Biochemist: The target is a DUF1934 family protein from Lactobacillales: MQLSEKEIEIVAHEAVATSFVIERFDVPEQLSSLMFRLDVSDHPIDIALIYDSQYNLRAELTGISSKKRFIISEDEMIASNGTKVGTIPAGEWLMALQIAGKPQDKHWACRYTIEGFRSDDII

The starting minibinder is: MDLREILKEINEIEDIAELASKFVQAISIFKKMVSSAEDEEDKKKLKKEFKIVLDEIEKRLEYLQNQ

Modelled complex:
């Protein structure tokens, strides 16, 4: 089940040392896992932070330089490194992305998809 | 520090890195305040205040990125 698909773009008039983006997405009831796909152009994401609808930190990933796929799950055998295993509460979740800008780099883009899975979707 | 103090500070932040730090700080403070609240009305009030703080942080971030 696709929960979100979006392209984020930052175009700045001045060189910035750091850029920061907050994204929100809704998670329905009865999911056991979330799969994230990030596709980053130009510059890496220094830190990606994901907070669930109860504002618990569920993922902290560093140094995302191109394509990255990771899973937040209630199942330790499925959950990716850098995530916290636990139930998938319904509601509004937050994804924060921090990137380092360089003087010549005035453009950054990231495309992402978020997919949800119920327990019976994973065999 | 509480969420109302954070809210007052947001519009004075000129540095995106400082704003990112404030975002993490606000979540930490909210979690602590909610965990210590015994009354559901107090928790509901805190959730409302926190949503306002998040909205203001996002608004400030958009302002700083588009200068």
């Amino acid at each position: 089940m696709q929960l979100s698909e979006k392209e984020i773009e930052i175009v700045a008039h001045e060189a910035v040392a750091t850029s920061f983006v907050i994204e929100r997405f809704d998670v329905p009831e009865q999911l056991s896992s979330l799969m994230f796909r990030l596709d980053v152009s130009d510059h890496p994401i220094d830190i990606a932070l994901i907070y669930d609808s109860q504002y618990n930190l569920r993922a902290e990933l560093t140094g995302i330089s191109s394509k990255k796929r990771f899973i937040i799950s209630e199942d330790e055998m499925i959950a990716s490194n850098g995530t916290k295993v636990g139930t998938i509460p319904a509601g509004e979740w937050l994804m924060a992305l921090q990137i380092a800008g360089k003087p010549q780099d005035k453009h950054w883009a990231c495309r992402y998809t978020i997919e949800g899975f119920r327990s019976d979707d994973i065999i | 520090m509480d969420l109302r103090e954070i809210l007052k500070e947001i519009n004075e932040i000129e540095d995106i890195a400082e704003l990112a730090s404030k975002f993490v700080q606000a979540i930490s403070i909210f979690k602590k305040m909610v965990s210590s609240a015994e009354d559901e009305e107090d928790k509901k009030k805190l959730k409302k205040e926190f949503k306002i703080v998040l909205d203001e942080i996002e608004k400030r971030l958009e302002y700083l990125q588009n200068q």

Structural biologist: All the structures and binding effects here are predicted by computation, not measured in a laboratory.

Biochemist: What does K31I do in the binder's second helix?

Structural biologist: It is computed to be unfavorable. K31 has no steady target contact, so lost contacts don't explain why the mutant cannot be placed reliably.

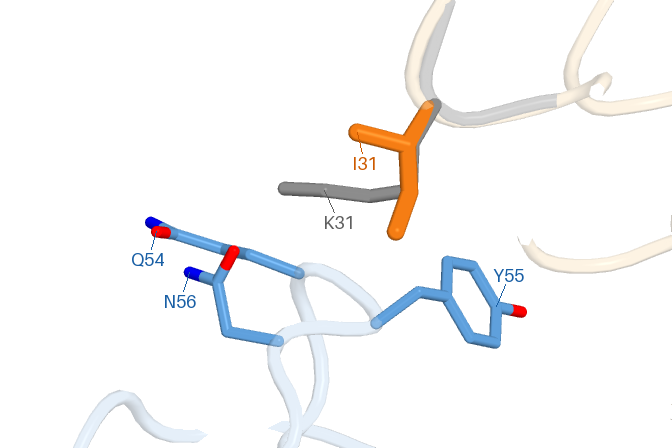
K31I overlaid on the parent's pose near target Q54, Y55 and N56, with the old side chain gray, the new one orange and target residues blue. These views use one predicted model apiece and draw its polar contacts as dashes; the discussion ignores those that don't recur across predictions.

Biochemist: And F23M/E58L, in helices 2 and 3?

Structural biologist: That pair is computed to be strongly unfavorable. In the parent, F23 rests against target F20, I22 and A96, while E58 meets target I22 and forms a salt bridge with R24. The mutant has no dependable placement, perhaps from losing the ring, the charge or both.

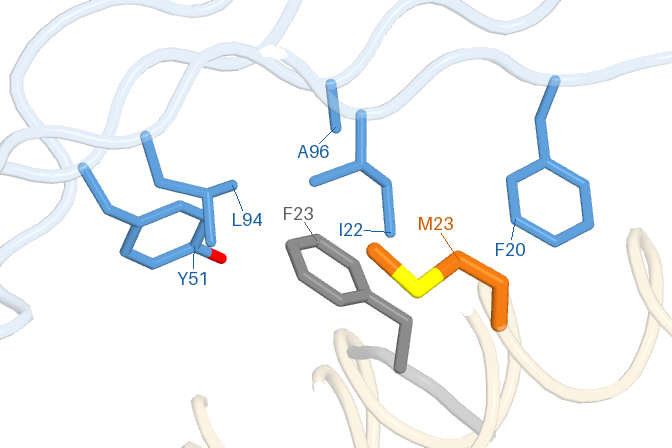
F23M among target F20, I22, Y51, L94 and A96.

Biochemist: What about Q65R, late in helix 3?

Structural biologist: It comes out neutral. Glutamine grazes target I10 and F20; arginine lies more firmly against I10 without a clear benefit, so the parent stays.

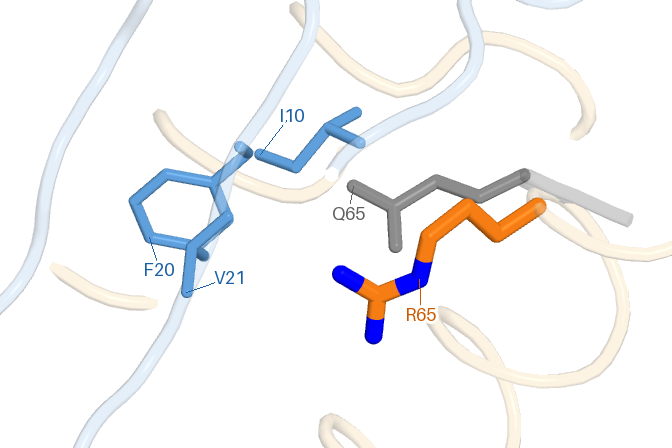
Q65R beside target I10, F20 and V21.

Biochemist: How does I57A fare in that helix?

Structural biologist: It is computed to be very unfavorable, with no clear docking position. I57 only brushes target I22, so its bulk may matter more for supporting the binder's own helices.

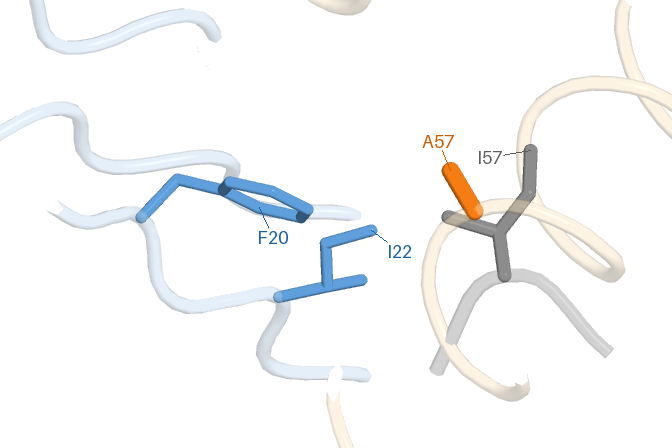
I57A near target F20 and I22.

Biochemist: What happens with I27F/F50T?

Structural biologist: The computed effect is strongly unfavorable. Binder I27 and F50 normally meet target Y51 and Y55, respectively, and the mutant's placement is uncertain. Crowding at 27 or lost hydrophobic surface at 50 could be responsible.

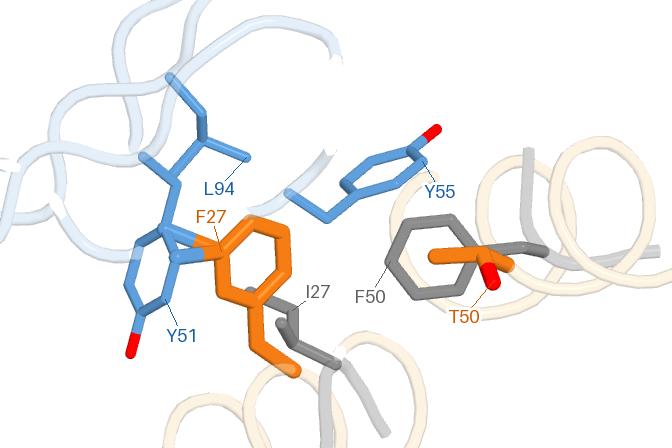
I27F/F50T with target Y51, Y55 and L94.

Biochemist: And A20H/L61Y?

Structural biologist: This too is computed to be highly unfavorable. Binder A20 and L61 both touch target F20, from helices 2 and 3. Larger, more polar rings may not fit around it, though there is no trustworthy pose to confirm that.

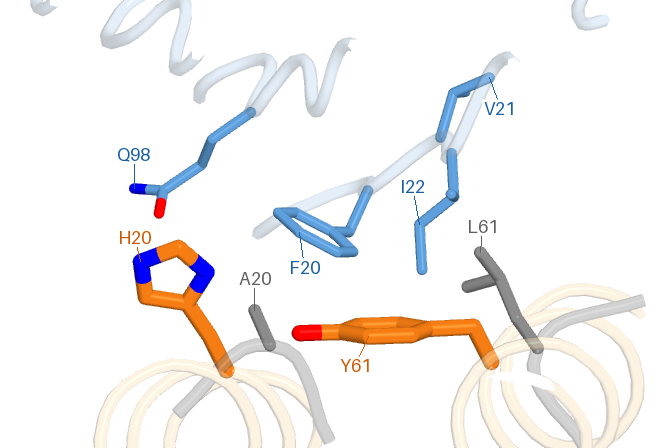
A20H/L61Y around target F20, V21, I22 and Q98.

Biochemist: What comes of A20K/K51E/I57S/N66L?

Structural biologist: Together they are computed to be very unfavorable, and the docking is unresolved. K51E should relieve repulsion from target R24, and N66 has no steady contact to lose. Putting a charge beside target F20 and a small polar residue near target I22 may outweigh any relief.

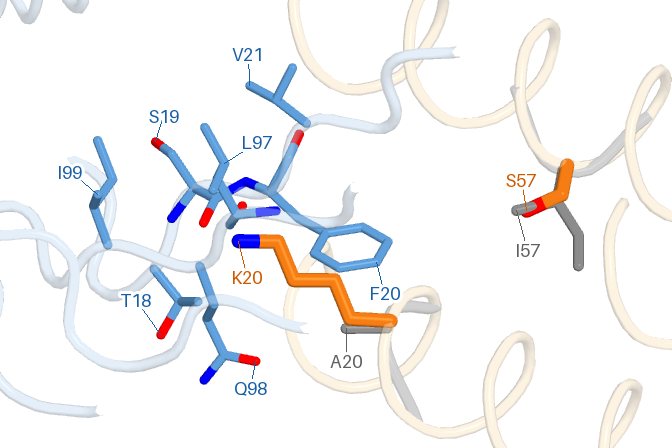
A20K/I57S overlaid on the parent's pose near target T18, S19, F20 and Q98.

Biochemist: What about F50A alone?

Structural biologist: It is computed to be strongly unfavorable. Removing the helix 3 ring that leans on target Y55 leaves no reliable pose, suggesting that a methyl group is insufficient in this parent.

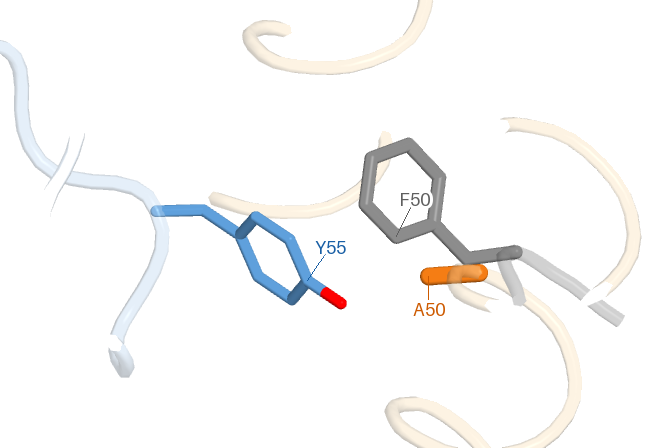
F50A beside target Y55.

Biochemist: And Q67R, at the binder's tail?

Structural biologist: The prediction is essentially unchanged, so it isn't kept. Glutamine has no steady contact, whereas arginine skims target H13. Elsewhere, binder K51 gains a salt bridge to target E92.

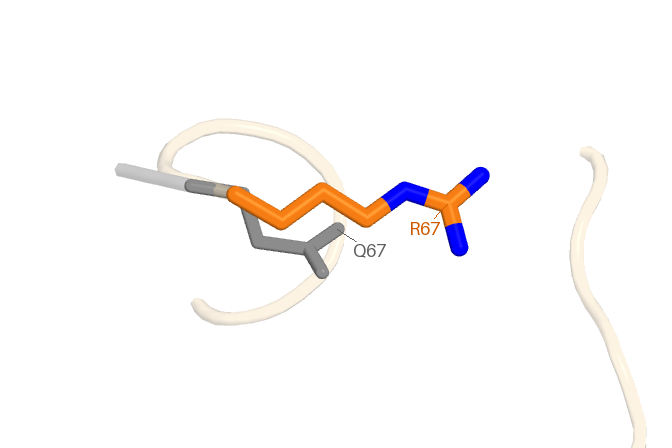
Q67R, with no target residue close enough to draw.

Biochemist: How does F30Y/F50P/E58A/N66R do?

Structural biologist: It is computed to be neutral, and the parent stays. Positions 30 and 50 still meet target Y55, A58 keeps target I22 but loses the R24 salt bridge, and 66 remains unengaged. New contacts may compensate: binder I16, K51 and L61 reach target T18, E92 and I22, respectively. In this combination, neither F50 nor E58 is indispensable.

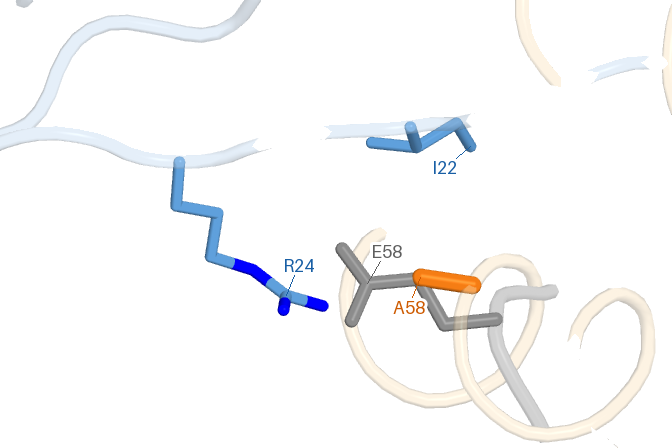
E58A next to target I22 and R24.

Biochemist: What does K31R do?

Structural biologist: Its computed effect is neutral too. Unlike lysine, arginine lies against target N56 and hydrogen-bonds to it and to the Y55 backbone. The added contacts bring no clear gain, so lysine stays.

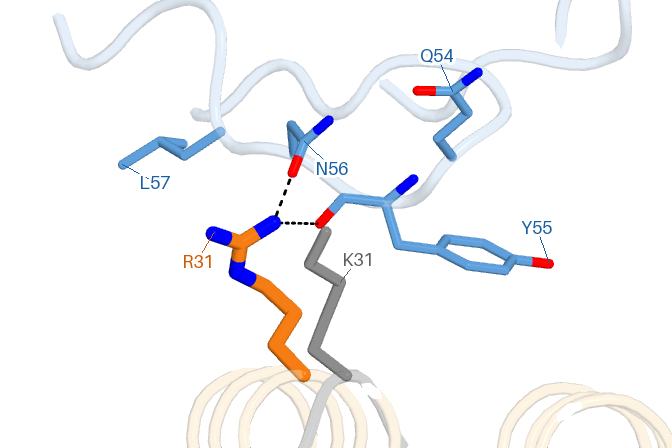
K31R alongside target Q54, Y55, N56 and L57.

Biochemist: And F23Y/Q67A?

Structural biologist: That mutant is computed to be highly unfavorable and cannot be docked with confidence. Q67 has no steady contact, so I suspect the hydroxyl added at 23, facing nonpolar target F20, I22 and A96. The pair doesn't isolate it, though.

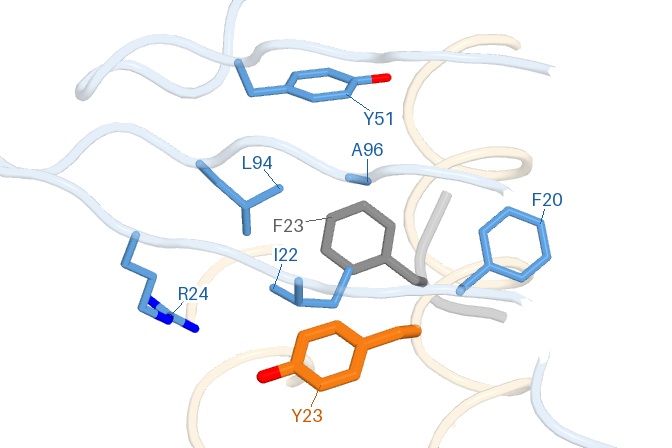
F23Y among target F20, I22, Y51, L94 and A96.

Biochemist: What about F50Y?

Structural biologist: It is computed to be very unfavorable. One hydroxyl on the ring adjoining target Y55 makes the placement uncertain, possibly because it lacks room or a hydrogen-bond partner.

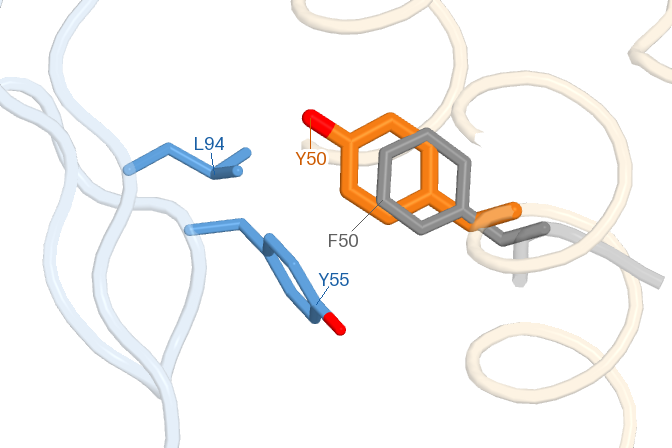
F50Y near target Y55 and L94.

Biochemist: How does L54V fare, in the middle of helix 3?

Structural biologist: It is computed to be favorable and becomes the parent. Leucine presses on target L94, whereas valine lightly touches I22, R24 and L94. The shorter side chain may let the helices settle differently against the target's strands.

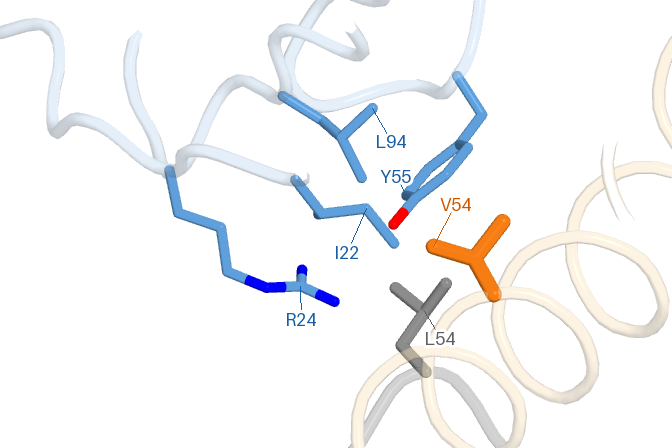
L54V with target I22, R24, Y55 and L94.

Biochemist: And K47S/E58V on that parent?

Structural biologist: The pair is computed to be unfavorable. K47 lies against target Y55 and hydrogen-bonds to N56, while serine merely grazes Y55. V58 touches target I22 and R24 but cannot keep the salt bridge. The binder also shifts: its L19 leaves target F20, its I27 moves from target L49 to Y51, and its F30 from target Y51 to Y55.

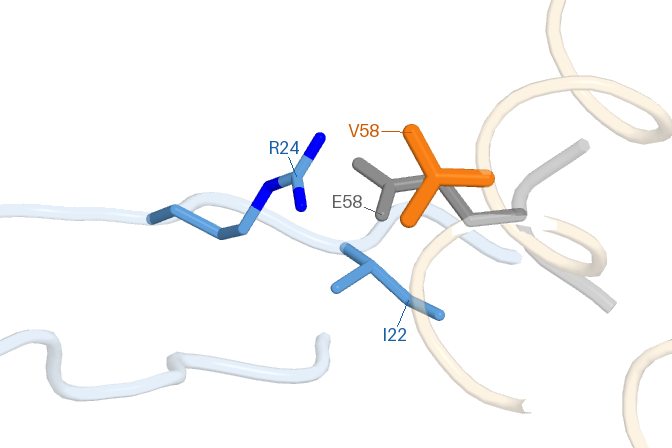
E58V beside target I22 and R24.

Biochemist: What does I27L do in helix 2?

Structural biologist: The computed result is strongly unfavorable. Leucine keeps isoleucine's contact with target L49 and adds Y51, so the contacts don't explain it. Side-chain branching may matter here.

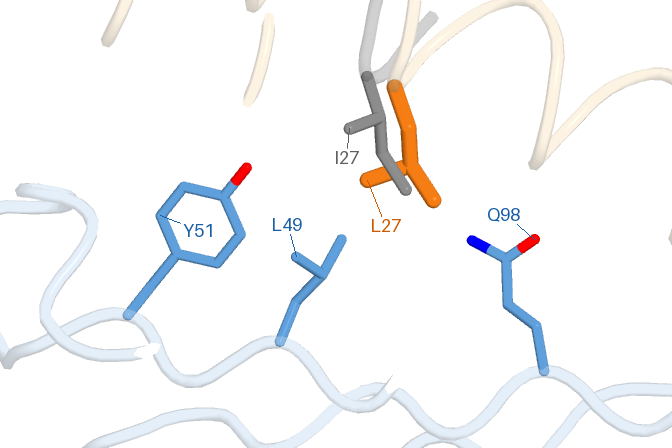
I27L near target L49, Y51 and Q98.

Biochemist: And F50H?

Structural biologist: It is computed to be highly unfavorable. In this parent, phenylalanine spans target Y51 and Y55, but histidine retains only Y55. Binder F30 also loses target Y51, and binder K47 no longer rests on target Y55. A polar ring probably suits this patch poorly.

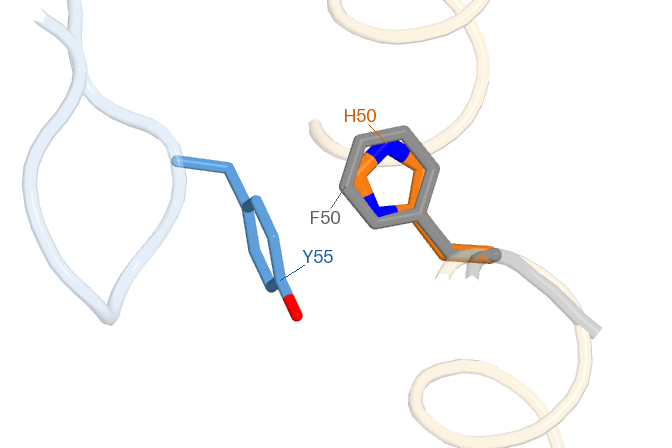
F50H beside target Y55, with the parent overlaid on the new pose.

Biochemist: What about V34I/N66S?

Structural biologist: That is computed to be favorable, and both mutations carry forward. Neither position, in helices 2 and 3, has a steady target contact before or after, so the contacts offer no explanation.

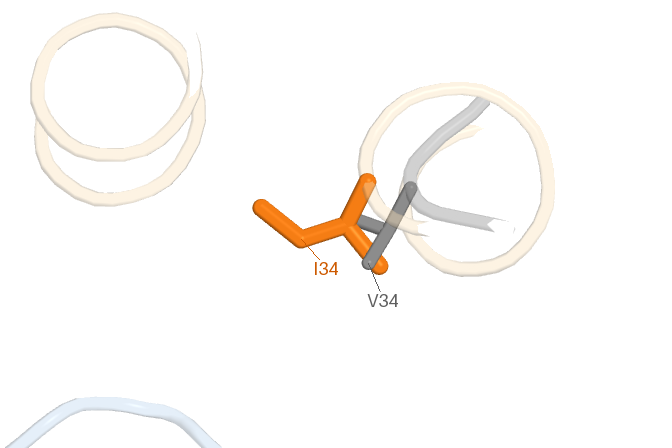
V34I, with no target residue near enough to draw.

Biochemist: How does F50I/K51R/E56R/Q65Y do?

Structural biologist: The set is computed to be favorable and is kept. I50 retains target Y55 but gives up Y51. Binder position 51 trades its contact with target Y55 for a salt bridge to E92, although it sits near the like-charged target R24. Position 56 stays unengaged, while 65, previously free, now lies against target I10 and hydrogen-bonds to the F20 backbone.

The pose shifts as well. Binder I16 gains target F20, and binder F23 gains target Y51 and L94, while binder L19, I27 and F30 lose target F20, L49 and Y51, respectively. No single mutation can take the credit.

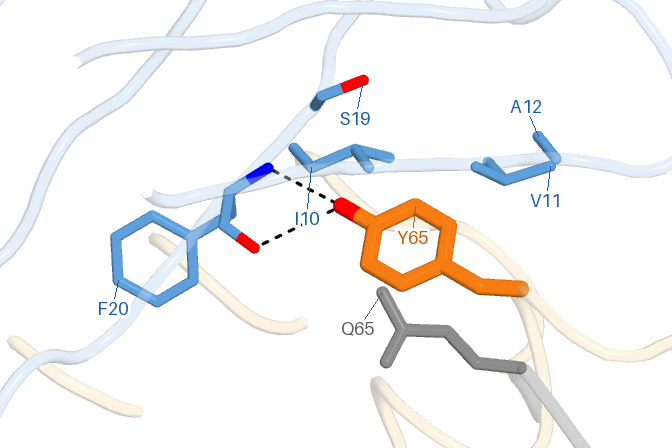
Q65Y alongside target I10, V11, A12, S19 and F20.

Biochemist: Which design is best overall?

Structural biologist: The one carrying V34I/F50I/K51R/L54V/E56R/Q65Y/N66S. It is computed to be far more favorable than the start, with a confidently predicted interface: MDLREILKEINEIEDIAELASKFVQAISIFKKMISSAEDEEDKKKLKKEIRIVVDRIEKRLEYLYSQ

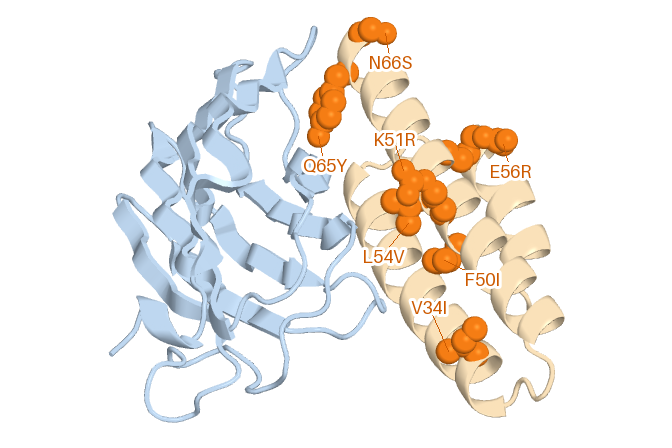
The final complex, with the target pale blue, the binder pale orange and side chains that differ from the start as orange spheres.

Biochemist: So what does this target want from a binder?

Structural biologist: The predictions favor a closely fitted hydrophobic face. At its center, binder F23 covers target F20, I22, Y51, L94 and A96. Binder I16, L61 and the small A20 gather around target F20, and valine is preferred to leucine at 54, against target L94. Binder I27, F30 and a nonpolar residue at 50 surround target Y55.

Around that face, the favored design pairs its acidic D55 and E58 with target R24, and its basic R51 with target E92. Binder K31 hydrogen-bonds to target N56 and the Q54 backbone, binder Y65 to the target F20 backbone, and binder S66 makes a backbone hydrogen bond with target H13. Extra peripheral contacts alone need not help, however.

The predictions argue against alanine or polar rings at 50, leucine at 27, isoleucine at 31 and trimming I57. Replacing F23 or enlarging A20 also looks risky, although that evidence comes only from combined mutations.